Q: How does a small protein grip a site that combines an exposed strand edge, greasy side chains and scattered charges? That is the problem posed by TonB from Apibacter, here paired with a 77-residue minibinder.

The target sequence is: MLRKTIHTFISYLTVILLINSLNAQEFKKASHTNKIYEPSQVRIKGEYEGGKQQLFKILSSNLEYPTKALQNHIQGKVIVKFIIEKNGTITNFEILKDIGYQCADEIIRVLKKTQARWNSAKINKKRVRSYYILQVNFKIPSDQSKPYIQDDNN

The starting binder is: MPEVRMLYMFPIRDDEILHVFIFEITHSDGTVERETVSVPPNGTQILRIRDGDDVWDLVVTVSADGSYRLPLRRVRR

Structure prediction before any mutation:
């Protein structure tokens, strides 16, 4: 009777301690899951699938100069910050620098074509959320930037 | 001979820079196309343009400071 009661009580305390330990692990895991790392804080940085060259190929193939920006000779730097999620999606687009005339919207439109094609950053071989910063400069060349015929027999 | 005009460019940067050039090409037969050339710093990329029986190379060179040169040269006769 007493020995069975003690074993039952120890088993109950063991289950309570295990539940509390599992809850603590789950809270710690959830807290770690929500953190977003700066690129300098990770050993393996978040990047587009196939690397920077593939990202720039997508951007170069799809970016259009917004018609009103071009017509109004709007030029300058646009800087967009976003989160690379653990699952390879990108979220939380933030415009750090803008020139208006839908230039930032154009960058974000093209970036949305890259959804689910990102490799997350990693710490200790585990996927983490991280920031990515992209700058696009919108430039309209002067007349002095024209191609010119080069004579091969000079 | 093709007529080539740079419409605009997108220098794109994260920790390195890529210069993206958008050209409009008017062929001798009057057809018009747009072409994109992407060049890293200290890089050269060649856009080959077929114009009738002739072949032309638009040679896009970007220096480390972001300055660029755009010679157009005949390749085939």

A: It has to satisfy backbone hydrogen bonds and cover nonpolar surface while accommodating the charges. The structures and binding effects are all computed predictions and may be mistaken. Every edit is made to the binder, using the best design so far as the template.

Q: Start with M6R and F10Y, in the binder's first strand. Met6 rests on target Pro141, and Phe10 lies among target Leu63, Glu64, Tyr65, Val136 and Phe138. Tell me plainly whether the pair helps or harms binding.

A: It harms predicted binding greatly, and no reliable pose emerges. Adding polarity at two largely nonpolar contacts may be costly, but either edit could be responsible.

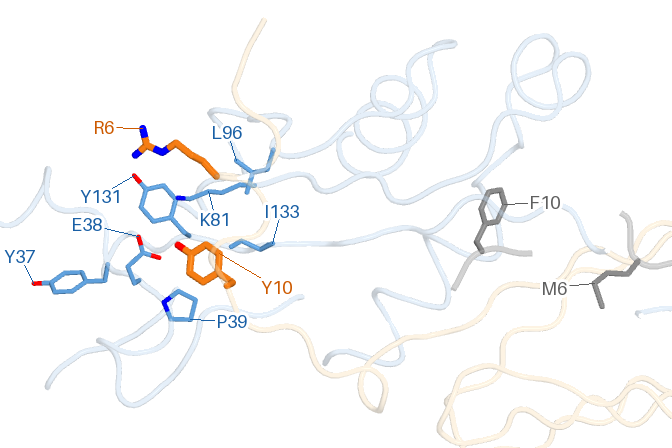
F10Y and M6R are overlaid on the earlier pose, with old side chains gray, new ones orange, and target residues including Tyr37, Lys81 and Tyr131 blue. Throughout, dashed lines are the polar contacts of just the one model drawn; only those that persist from model to model count as bonds in the text.

Q: What does E16G do to binding? The binder's loop residue Glu16 only grazes target Lys52 and Phe56.

A: It weakens binding in the model, leaving the placement uncertain. Glycine may loosen the loop, and it removes a negative charge near the lysine.

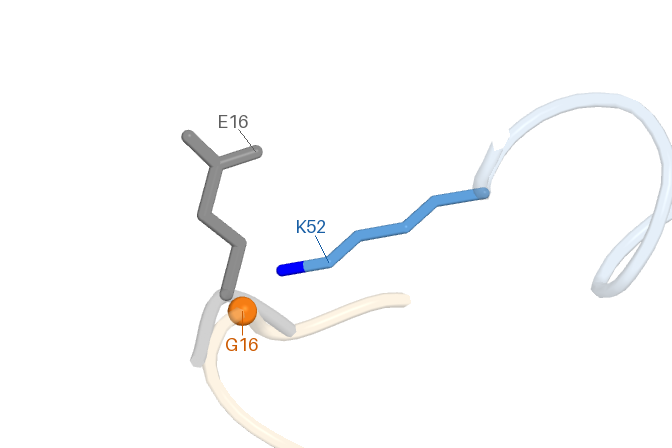
E16G is shown with target Lys52.

Q: Binder Tyr8 leans on target Tyr65 and Leu70, while binder Asp14 forms a salt bridge with target Lys52 and a hydrogen bond with target Tyr132. What is the net effect of Y8M with D14Y?

A: A large predicted loss, with no dependable structure. The variant gives up both a ring in the strand and a charge in the loop, and their effects cannot be separated.

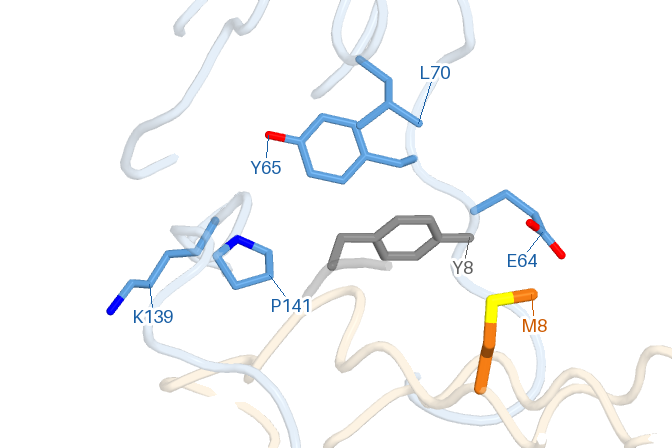
Y8M is overlaid on the earlier pose beside target Glu64, Tyr65 and Leu70.

Q: Do F10I and E16S help or harm? They replace the binder's ring beside target Leu63 and Phe138, and its acid near target Lys52.

A: They are expected to harm binding badly. The new contacts are unresolved. Isoleucine may fill the ring's space poorly, though losing the acid could also contribute.

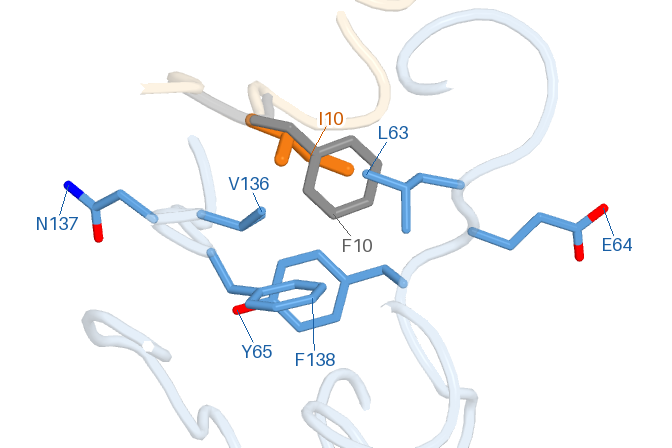
F10I is shown among target Leu63, Tyr65, Val136 and Phe138.

Q: What do P40R and Y68F do? Binder Pro40, in a loop, has no consistent target contact, while binder Tyr68, in the sixth strand, touches and hydrogen-bonds to target Ser145.

A: They strengthen predicted binding, and both enter the template. Binder Arg40 brushes target Gln53, binder Phe68 still meets target Ser145 without the hydrogen bond, and binder Asp14 gains contact with target Phe56. The hydroxyl therefore seems dispensable, but neither edit can take sole credit.

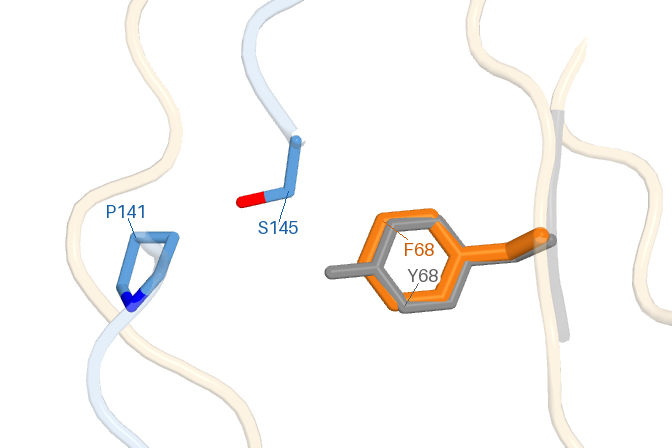
Y68F is shown with target Pro141 and Ser145.

Q: In this template, first-strand Val4 sits against target Pro147. What is the net effect of V4Y?

A: A steep loss in computed binding. The complex has no convincing arrangement, perhaps because tyrosine is too bulky for the space valine occupies.

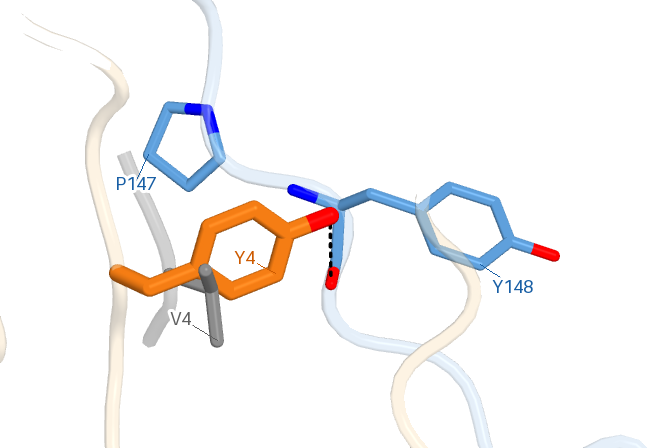
V4Y is shown beside target Pro147 and Tyr148.

Q: Binder Tyr8 now hydrogen-bonds to target Glu64 as well as touching target Tyr65 and Leu70. Does Y8L help or harm?

A: It harms modelled binding severely, and the pose becomes unclear. Leucine remains greasy but lacks the ring and hydroxyl, either of which may matter here.

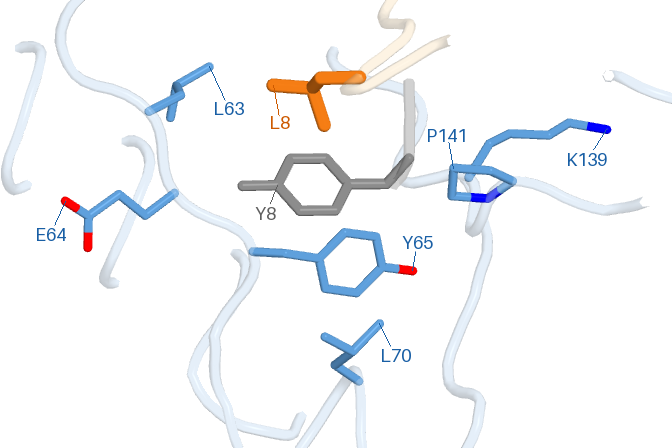
Y8L is shown with target Glu64, Tyr65 and Leu70.

Q: What do L7Y and R73N do? Binder Leu7 hardly reaches target Pro141, and binder Arg73, in the seventh strand, lies against target Gln150 and hydrogen-bonds to it.

A: They sharply weaken predicted binding, with no trustworthy contacts to inspect. Asparagine may be too short to reach the glutamine, or the added ring may disturb the first strand.

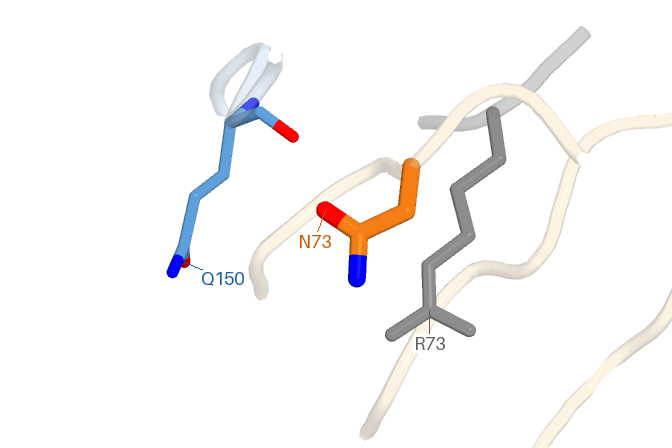
R73N is shown with target Gln150.

Q: Binder Met9 and Arg13 lie against target Lys139 and Gln135, respectively, pairing backbone to backbone. What is the net effect of M9R with R13D?

A: A large computed loss, without a settled pose. Arginine beside the target lysine could be repelled, while aspartate is short and generally a poor strand former. Either might upset the pairing.

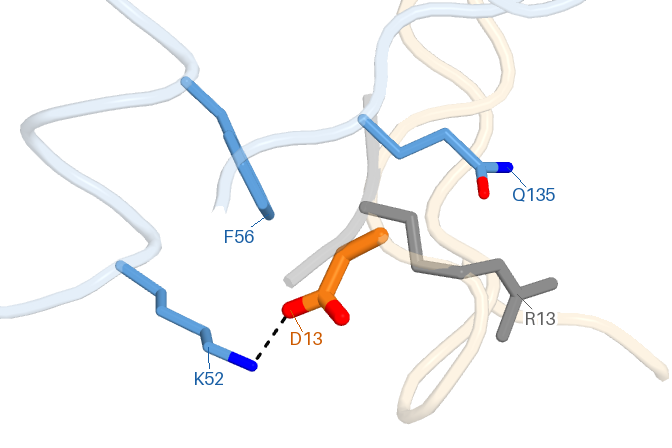
R13D is shown with target Lys52, Phe56 and Gln135.

Q: The binder's loop residue Asp15 makes a salt bridge with target Lys52. Tell me whether D15Y helps or harms.

A: It does great harm to predicted binding. The tyrosine rests against the lysine, but the salt bridge is gone, suggesting that contact alone cannot replace the charge.

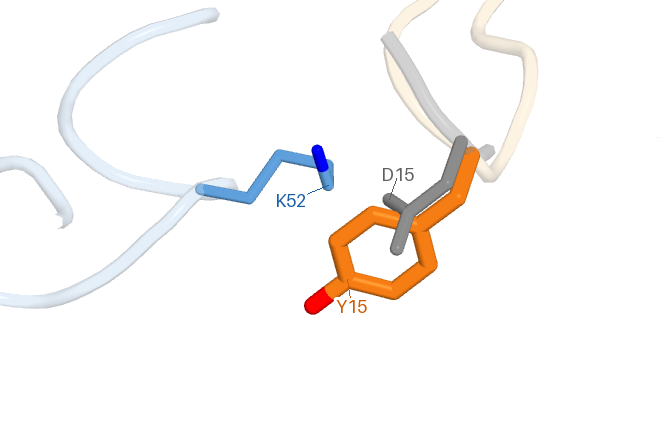
D15Y is shown beside target Lys52.

Q: What does D15Q do together with F23W? Besides that same salt bridge, this involves binder Phe23, which meets target Pro147 from the second strand.

A: Binding is predicted to be much weaker, and the binder cannot be placed reliably. That fits a need for the acid, although the larger tryptophan could also be at fault.

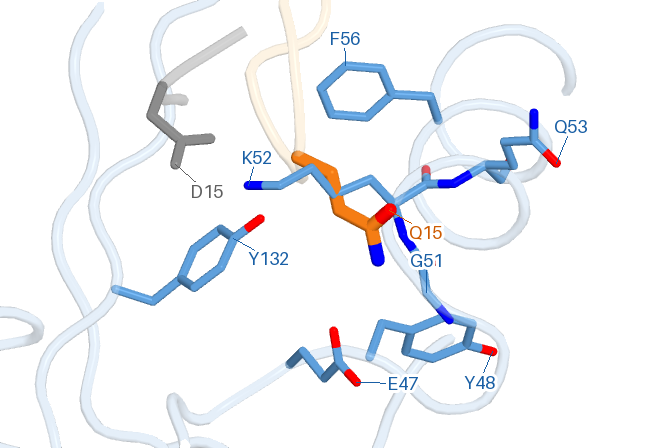
D15Q is overlaid on the earlier pose near target Lys52, Phe56 and Tyr132.

Q: Binder Ile12 nestles against target Phe56, Leu59 and Val136, and binder Arg34, in the third strand, forms a salt bridge with target Glu64. What is the net effect of I12W with R34K?

A: A heavy loss in the model, with the geometry left uncertain. Tryptophan may overcrowd the hydrophobic patch, and lysine, though still positive, may not reproduce arginine's reach.

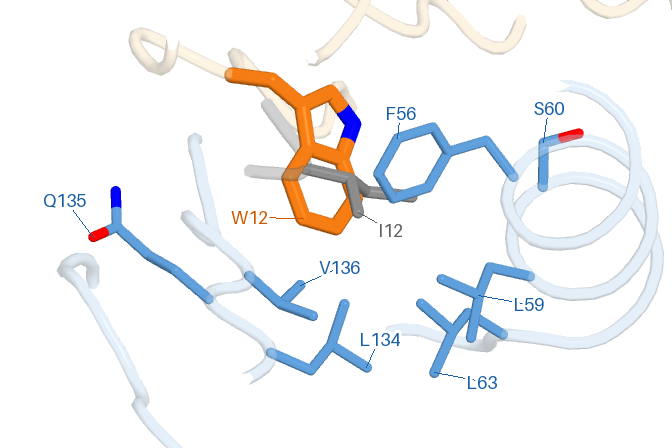
I12W is shown among target Phe56, Leu59, Leu63 and Val136.

Q: Does R13S alone help or harm, given that binder Arg13 both lies along target Gln135 and pairs with its backbone?

A: It harms predicted binding. Serine keeps the backbone pairing and adds a hydrogen bond to the glutamine, but loses the packing. Binder Met6 gains contact with target Ser145, while binder Asp14 leaves target Phe56. The long side chain's coverage seems worth more than the new bond.

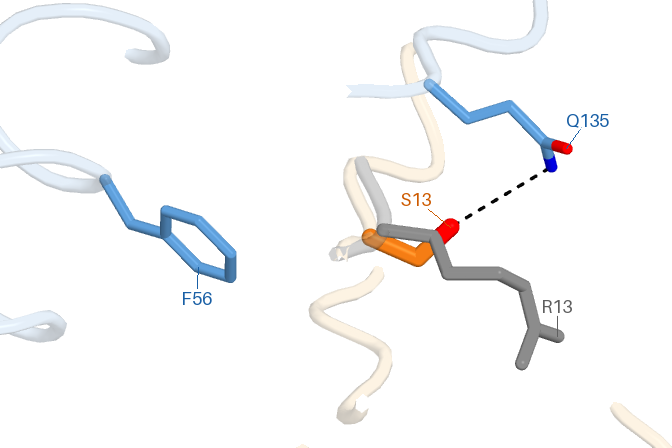
R13S is shown with target Phe56 and Gln135.

Q: What does Y8F do? It keeps the binder's ring that meets target Tyr65 and Leu70, removing the hydroxyl available to target Glu64.

A: It weakens computed binding greatly, and no clear pose remains. Since neither phenylalanine nor leucine substitutes, the hydroxyl probably matters, although the bond to target Glu64 is not seen in every design with this tyrosine.

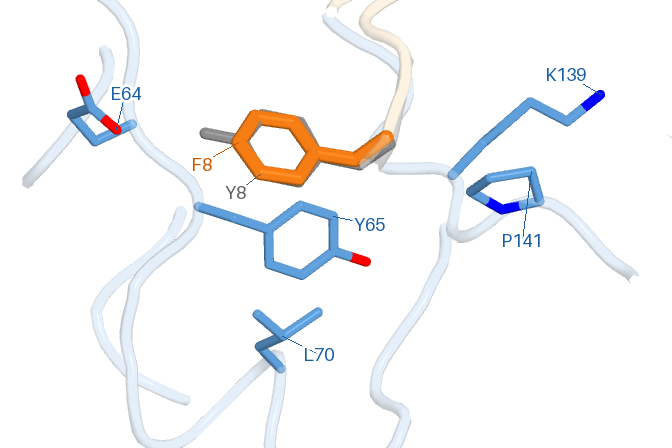
Y8F is shown with target Glu64, Tyr65 and Leu70.

Q: Binder Met9 lies along target Lys139, and binder Phe68 touches target Ser145. What is the net effect of M9E with the reversion F68Y?

A: A large predicted loss. Yet the glutamate keeps the backbone pairing and forms a salt bridge with the lysine, and the tyrosine regains its hydrogen bond. Binder Ile12 picks up target Leu134, while binder Phe10 loses target Glu64. These contacts do not readily explain the drop.

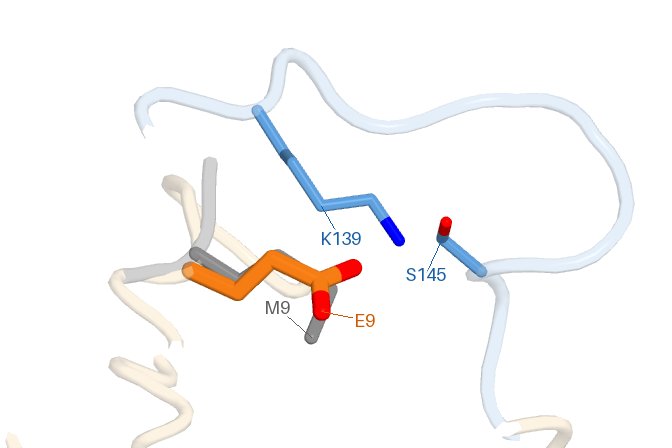
M9E is shown with target Lys139 and Ser145.

Q: Does R34H with F68Y help or harm? The binder's arginine pairs with target Glu64, and its phenylalanine sits on target Ser145.

A: It harms expected binding severely, yielding no credible pose. Histidine is shorter and mostly neutral, so it probably forfeits the salt bridge, but the reversion may share the blame.

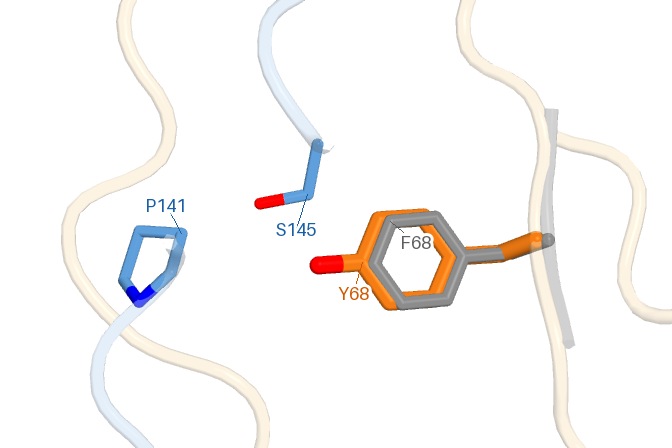
F68Y is overlaid on the earlier pose beside target Pro141 and Ser145.

Q: Binder Pro11, in the first strand, touches target Asn137 and Lys139 and shares a backbone hydrogen bond with that asparagine. What does P11E do?

A: It strengthens predicted binding greatly and joins the template. Glutamate keeps the backbone bond but loses proline's packing. Binder Met6 gains target Ser145, binder Ile12 trades target Val136 for Ser60, and binder Asp14 stops packing against target Tyr132. No salt bridge appears for the glutamate, so the benefit may come from removing proline, which lacks a backbone NH and fits strands poorly.

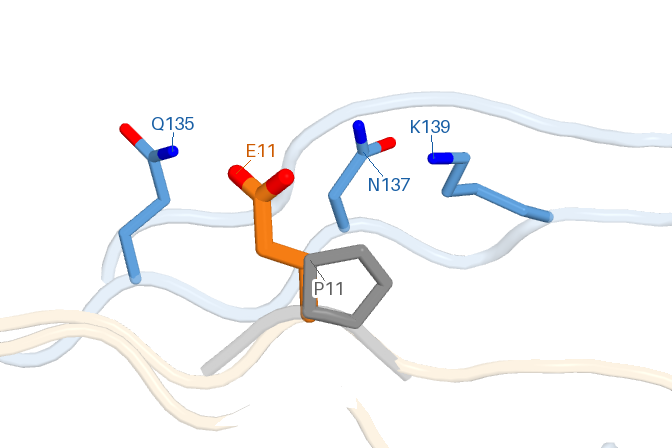
P11E is shown with target Gln135, Asn137 and Lys139.

Q: Which design comes out best overall?

A: The one carrying P11E, P40R and Y68F. It is predicted to bind far better than the start, and its interface is modelled with confidence.

Its sequence is: MPEVRMLYMFEIRDDEILHVFIFEITHSDGTVERETVSVRPNGTQILRIRDGDDVWDLVVTVSADGSFRLPLRRVRR

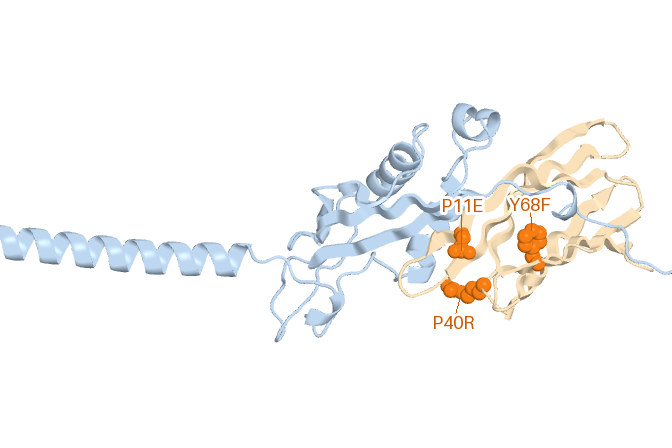
The whole final complex is shown with the target pale blue, the binder pale orange, and side chains that differ from the start as orange spheres.

Q: What does this target want from a binder?

A: The predictions favor two stretches of backbone pairing. Binder Met9, Glu11 and Arg13 pair with target Lys139, Asn137 and Gln135, while binder Leu70 and Leu72 pair with target Tyr148 and Gln150. In the first stretch, glutamate is preferred to proline at position 11, and arginine to serine at 13.

Around that pairing, they favor closely fitted side chains on the binder: a compact valine at 4 against target Pro147, and tyrosine, hydroxyl included, at 8. Binder Phe10 and Ile12 cover the hydrophobic surface around target Phe56, Leu63 and Phe138, and binder Phe68 meets target Ser145, though the evidence for these three comes from paired edits. They also favor an acidic binder loop at 14 to 16 facing target Lys52, with the clearest case for Asp15.

They argue against adding bulk at binder position 4, replacing the tyrosine at 8 or neutralizing that loop, and more tentatively against charging position 9 or replacing binder Arg34. An extra hydrogen bond or salt bridge is not enough reason for an edit, since variants here gain them and still lose predicted binding.